User: The target is an L,D-TPase catalytic domain-containing protein from Pseudomonadota.

Target sequence: MRWLLALLCLTFASLTQANAAPSLEGKVDKVLVLKSERKLLLLNKGNVLKSYRVSLGKRPTGPKLAEGDNRTPEGFYWIDWRKTSNNYNLSMHISYPNARDVAKAREKGLPAGGMIMIHGTPLDDEYPEWYFSTLDWTNGCIAMNNTDMREVWSVVKDGTLIEIRP

Starting nanobody, numbered sequentially along the chain: QVQLVESGGGLVQAGGSLRLSCAASGYTDSIDVMGWYRQAPGKERELVAGIITGNGSTYYADSVKGRFTISRDNAKNTVYLQMNSLKPEDTAVYYCAALNLGDVIETYWGQGTQVTVSS

The predicted pose of the binder on its target:
Amino acid sequence: MRWLLALLCLTFASLTQANAAPSLEGKVDKVLVLKSERKLLLLNKGNVLKSYRVSLGKRPTGPKLAEGDNRTPEGFYWIDWRKTSNNYNLSMHISYPNARDVAKAREKGLPAGGMIMIHGTPLDDEYPEWYFSTLDWTNGCIAMNNTDMREVWSVVKDGTLIEIRP
Amino acid sequence: QVQLVESGGGLVQAGGSLRLSCAASGYTDSIDVMGWYRQAPGKERELVAGIITGNGSTYYADSVKGRFTISRDNAKNTVYLQMNSLKPEDTAVYYCAALNLGDVIETYWGQGTQVTVSS
Repeated sequence: MRWLLALLCLTFASLTQANAAPSLEGKVDKVLVLKSERKLLLLNKGNVLKSYRVSLGKRPTGPKLAEGDNRTPEGFYWIDWRKTSNNYNLSMHISYPNARDVAKAREKGLPAGGMIMIHGTPLDDEYPEWYFSTLDWTNGCIAMNNTDMREVWSVVKDGTLIEIRP
Repeated sequence: QVQLVESGGGLVQAGGSLRLSCAASGYTDSIDVMGWYRQAPGKERELVAGIITGNGSTYYADSVKGRFTISRDNAKNTVYLQMNSLKPEDTAVYYCAALNLGDVIETYWGQGTQVTVSS
């Protein structure tokens, strides 16, 4: 009986380690978002460490041009700060707008907007998480399911560069 | 090939200021990011400040936010770090870095410049 419990502990520990992603801590040097594929990739030296499905802004084609346009930015940014919320949403900020974004919005007489985040899905008892995963529902943020968001949040440091491609 | 030359380090009293410079030469058109890292004795190298060359977007570590300012002179391929209100904990070797952000990130390092802040 003690030997069977030891075997169960070893197999349970192996199963729990098998459910955990390989350690990515300290390895991520770039985040790459492929908007057309709805993918967020964690990179190290050009190698894809892991890929996640994402949702984009409600107008997912083309770069963000102004506040309220429901578009997700394109180009190079910093993941520069982060916050937690009481709604279980982990959020990492993308350094939108940059000076070029501000200038483009000004040409249209509009503010550039801001607060473009990578974040989880809302805790909403009307809609399951898979519903949010099937559509582009944000106002320009990059969203993923909460399990994936927890992993990304834990392994991506502030100061990590992000590229957002069409 | 990119070569980076830092200057402007030295000894300064707490509360003082220094300005670091980093001149880039070689194939500088491929540089997407320039930044400053620091390494204190017995510690890992940490990103202090960075600038994306194509759009001017900046990043600052929390420990230096509000005290340090990164800027770039595109015509001279030079990046600066203005360091104000210096503290003894800012003592480190400061390294300039230049990054090419292709699918493979290539990082070029300067040789480093010592900054020492006396109390």

Expert: All structures and outcomes here are computed, so every statement about binding is a prediction rather than a measurement.

User: What do D103L and I105H do in the nanobody's CDR3?

Expert: The modelled interaction gets far weaker. In the parent, D103 forms a salt bridge with target R165 and a backbone hydrogen bond with target G46, while I105 rests against target D29 and K30. Leucine cannot keep the salt bridge, and histidine makes 105 more polar. The variant has no reliable placement, and either mutation could be responsible.

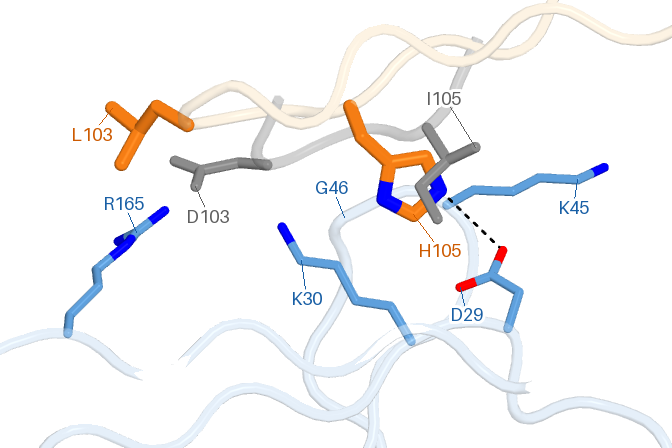
D103L and I105H near target D29, K30, K45, G46 and R165, with old side chains gray, new ones orange and target residues blue. Only one of the repeated predictions is pictured each time, with dashes for its possible hydrogen bonds; a bond that most other predictions lack is treated as absent in the text.

User: What about I52P in CDR2 with L99Y in CDR3?

Expert: Together they make the modelled interaction much weaker, leaving the binding geometry uncertain. I52 sits against a largely hydrophobic target patch of F76, Y77, W78 and L161, whereas L99 only grazes L161. Proline may fill that patch poorly and constrain the backbone, though the bulkier tyrosine could also contribute.

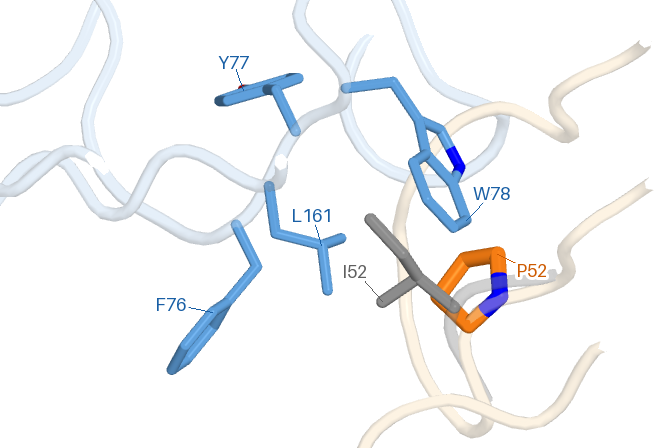
I52P overlaid on the parent's pose, beside target F76, Y77, W78 and L161.

User: And G50F with Y59R, both in CDR2?

Expert: The modelled interaction weakens sharply, and no dependable pose emerges. G50 lies at the edge of target W78, where a phenyl ring may not fit. Y59 lies against target W78, D80, D158 and G159. Arginine might seem suited to those aspartates, but it gives up the aromatic ring. The two effects cannot be separated.

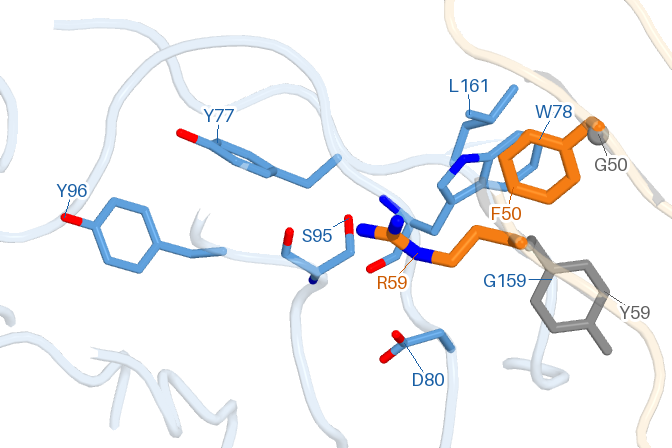
G50F and Y59R on the parent's pose, with target residues including W78, D80 and G159.

User: How does N55T in CDR2 fare with V104D in CDR3?

Expert: This pair gives a far weaker modelled interaction. N55 hydrogen-bonds to the backbone of target F76 and leans on target N98, while V104 contacts target K45. Threonine may be too short for that bond, and aspartate trades a nonpolar contact for a charge. With the variant's position unresolved, nothing shows it pairing with the lysine.

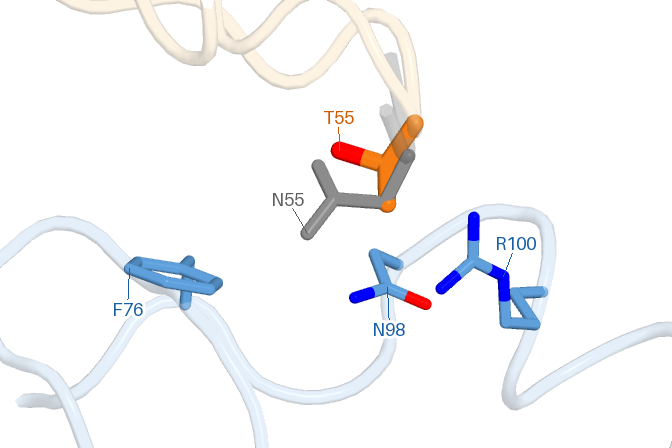
N55T with target F76, N98 and R100.

User: What happens with I52V alone?

Expert: The modelled interaction becomes much weaker, with no trustworthy pose. Valine is just one carbon smaller, so the contact with target F76, Y77, W78 and L161 appears to need isoleucine's full shape. That would also fit the earlier proline result.

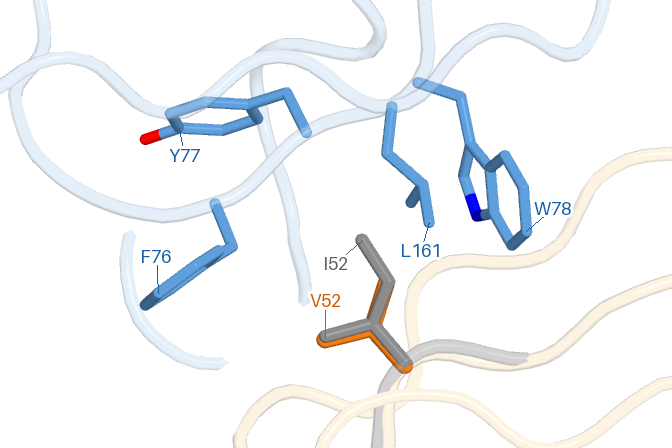
I52V superimposed on the parent's pose, next to target F76, Y77, W78 and L161.

User: What comes of G54W and T58M in CDR2?

Expert: The modelled interaction gets stronger, and this variant becomes the parent. W54 keeps glycine's backbone hydrogen bond to target R100 and adds side-chain contact with target F76 and R100. M58, like threonine, only brushes target W78. Binder D103 also now lies near target E163, a like charge. The added packing might help, but this step cannot credit either mutation alone.

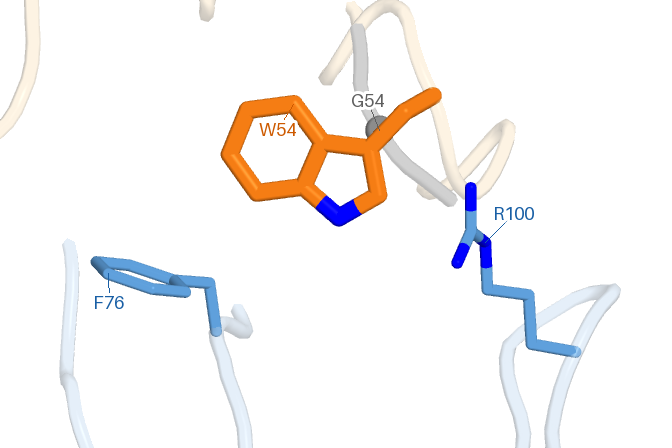
G54W beside target F76 and R100.

User: On that parent, what do G50S in CDR2 and L99K in CDR3 do?

Expert: They leave the modelled interaction far weaker and the pose undetermined. G50 and L99 make only glancing contact with target W78 and L161, respectively, so lost contacts explain little. Position 50 may lack room for a side chain, or lysine may put a charge in nonpolar surroundings.

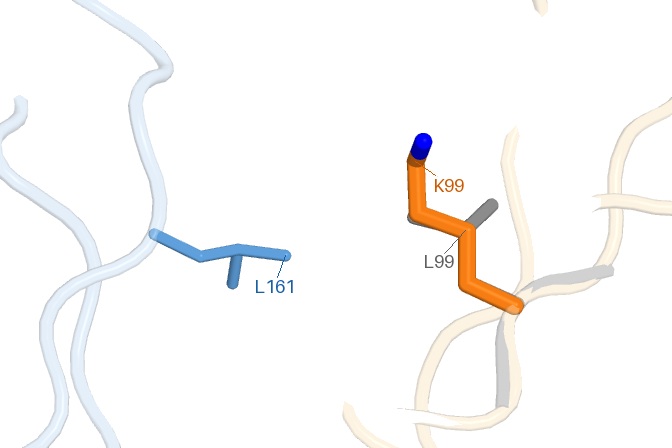
L99K placed on the parent's pose, near target L161.

User: And V104T by itself?

Expert: The modelled interaction gets weaker. Threonine has valine's shape with a hydroxyl replacing a methyl, and it hardly reaches target K45. The G102 backbone bond to target K30 and the D103 salt bridge to target R165 disappear, as does D103's unfavorable approach to target E163. A nonpolar residue against the lysine's hydrocarbon stem probably helps seat CDR3, consistent with the earlier pair containing V104D.

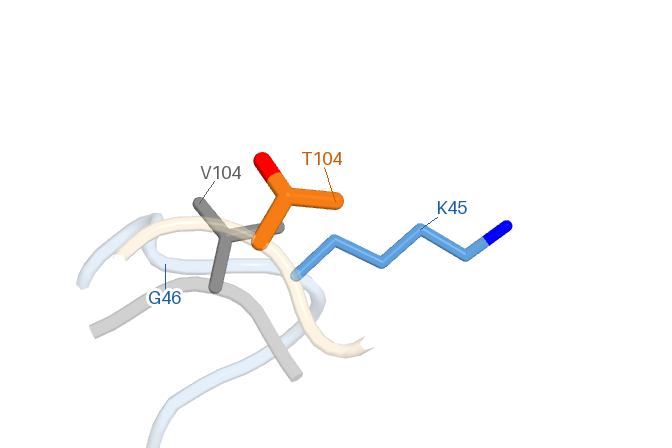
V104T with target K45 and G46.

User: What does V33M do in CDR1?

Expert: It greatly weakens the modelled interaction. V33 nestles against target W78 and L161, and the methionine variant cannot be placed with confidence. Both side chains are hydrophobic, so the likely problem is shape: methionine is longer and more flexible.

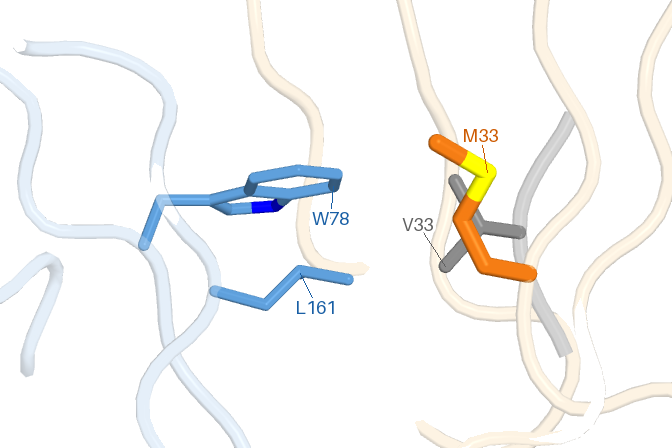
V33M next to target W78 and L161.

User: How about I51L with S57Y in CDR2?

Expert: The result is a much weaker modelled interaction, without a settled pose. I51 scarcely meets target W78, but S57 hydrogen-bonds to it through the backbone and also bonds to target S95. Tyrosine may be too large for serine's niche, although I51L could disturb the loop as well.

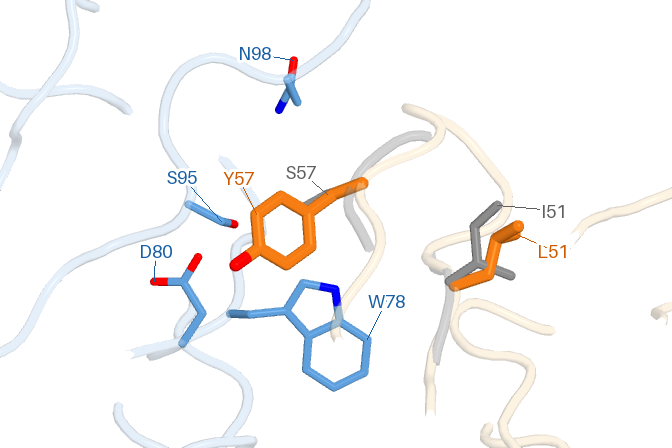
I51L and S57Y laid over the parent's pose, with target W78, D80, S95 and N98.

User: And I51T in CDR2 with L101N in CDR3?

Expert: The modelled interaction gets far weaker, and the nanobody's placement is unclear. L101 covers target F76 and L161, a nonpolar surface that asparagine should suit poorly. I51 has little target contact, but threonine there might loosen the nanobody's own packing, so the cause remains open.

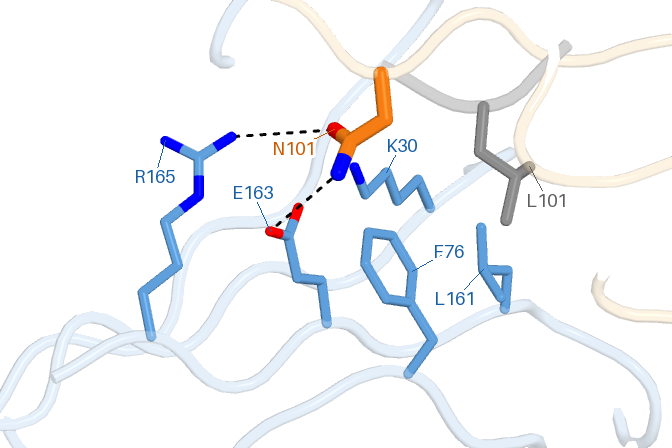
L101N among target K30, F76, L161, E163 and R165.

User: What if CDR1 takes V33E?

Expert: A far weaker modelled interaction results, with no credible pose. Glutamate would put a charge where valine meets target W78 and L161. Since uncharged methionine also does poorly, this position seems to need a compact side chain as well as a nonpolar one.

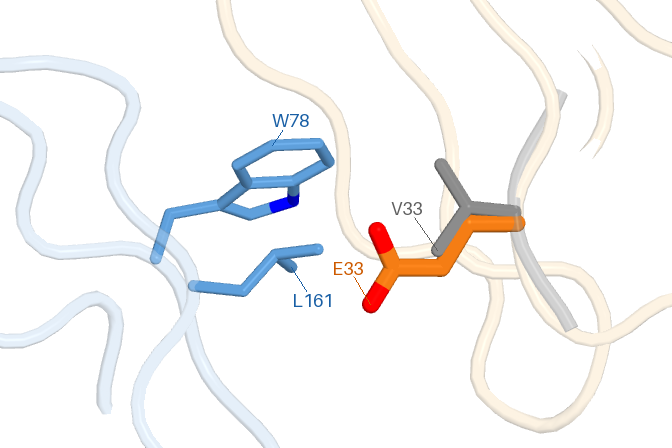
V33E set on the parent's pose, beside target W78 and L161.

User: What do S57K and Y59F do together in CDR2?

Expert: The modelled interaction becomes much weaker, and the pose is uncertain. Lysine replaces the small serine that bonds to target S95 with a long, charged chain. Phenylalanine keeps the ring that meets target W78 but drops its hydroxyl. Either change could matter.

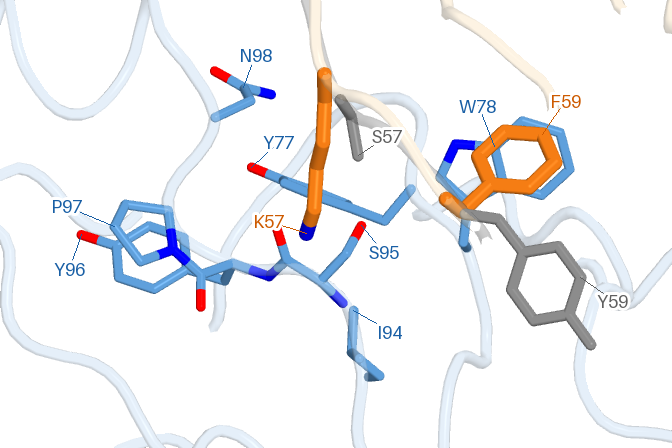
S57K and Y59F overlaid on the parent's pose, with target residues including W78, S95 and N98.

User: What about N55A with S57P in the same loop?

Expert: The modelled interaction weakens greatly. A55 keeps the parent's contact with target N98 and backbone bond with target A99, but loses the hydrogen bond to target F76 and the contact with target R100. P57 retains the backbone bond to target W78 and touches target S95 and N98, but no longer hydrogen-bonds to S95. The lost polar bonds plausibly account for the drop, though their shares are unknown.

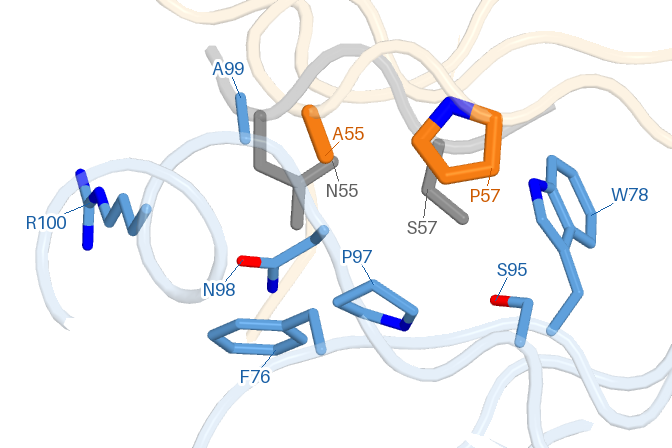
N55A and S57P with target residues including F76, W78, S95, N98 and R100.

User: And Y59F on its own?

Expert: It makes the modelled interaction far weaker, with no reliable pose, so it could by itself explain the result with S57K. Only the hydroxyl is removed. That group may suit the polar surroundings of target D80 and D158, but the parent shows no specific hydrogen bond from Y59, so the contacts do not explain the size of the loss.

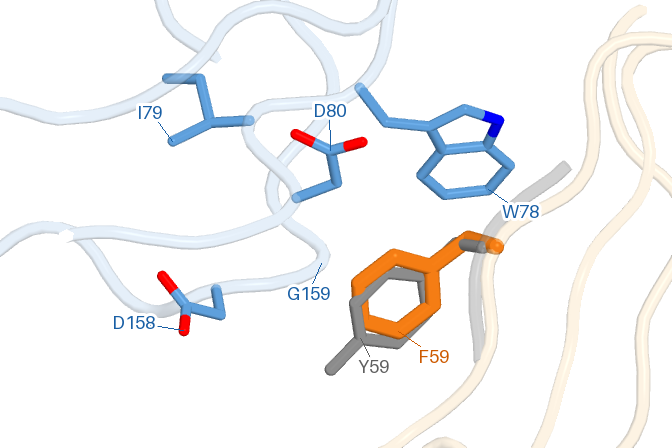
Y59F superimposed on the parent's pose, with target W78, I79, D80, D158 and G159.

User: What does W54N do in CDR2?

Expert: The modelled interaction gets stronger, and the mutation is kept. N54 preserves the backbone hydrogen bond to target R100 while giving up tryptophan's packing against target F76 and R100, so that packing is evidently dispensable. The contacts do not explain the gain. Asparagine may simply suit the loop's shape or its exposure to water better.

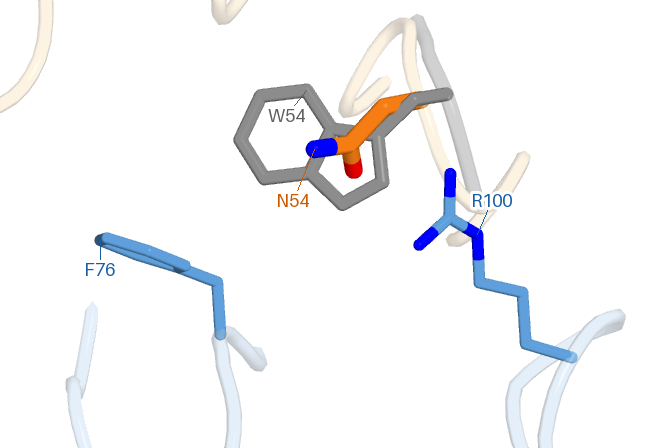
W54N beside target F76 and R100.

User: Which design comes out best overall?

Expert: The one carrying G54N and T58M relative to the start. Its modelled interaction is far stronger than the starting nanobody's, though the predicted interface is only moderately confident, and T58M is never tested alone.

Final sequence: QVQLVESGGGLVQAGGSLRLSCAASGYTDSIDVMGWYRQAPGKERELVAGIITNNGSMYYADSVKGRFTISRDNAKNTVYLQMNSLKPEDTAVYYCAALNLGDVIETYWGQGTQVTVSS

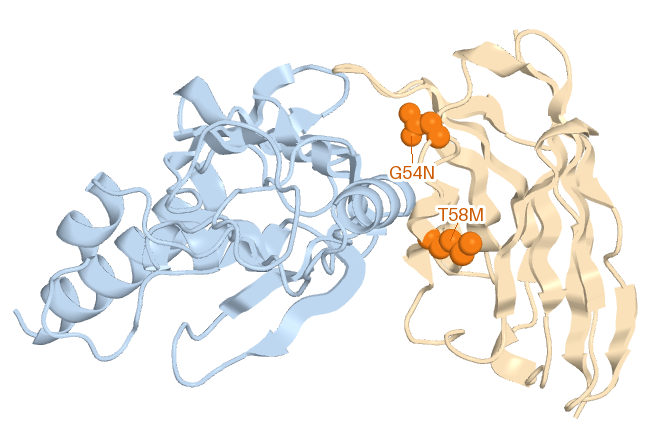
The whole final complex, with the target pale blue, the nanobody pale orange and side chains that differ from the start as orange spheres.

User: What does this target want from a binder?

Expert: The predictions favor closely fitted nonpolar side chains over the target's F76, Y77, W78 and L161 patch: compact valine at binder position 33, isoleucine at 52 and, less certainly, leucine at 101. Beside them, they favor tyrosine at 59, hydroxyl included, facing target W78, D80 and D158.

Around that core, they favor small polar residues in CDR2, with N54 bonding through its backbone to target R100, N55 to the target F76 backbone and S57 to target S95. In CDR3, nonpolar V104 against target K45 appears to support the salt bridge from D103 to target R165. The evidence for keeping 55, 57 and 103 comes only from paired mutations.

The changes to avoid, going by the predictions, are longer or charged side chains at 33, a smaller one at 52, polar ones at 104 and loss of the hydroxyl at 59. Position 54 accepts very different side chains, but extra bulk and contact there do not guarantee a stronger modelled interaction.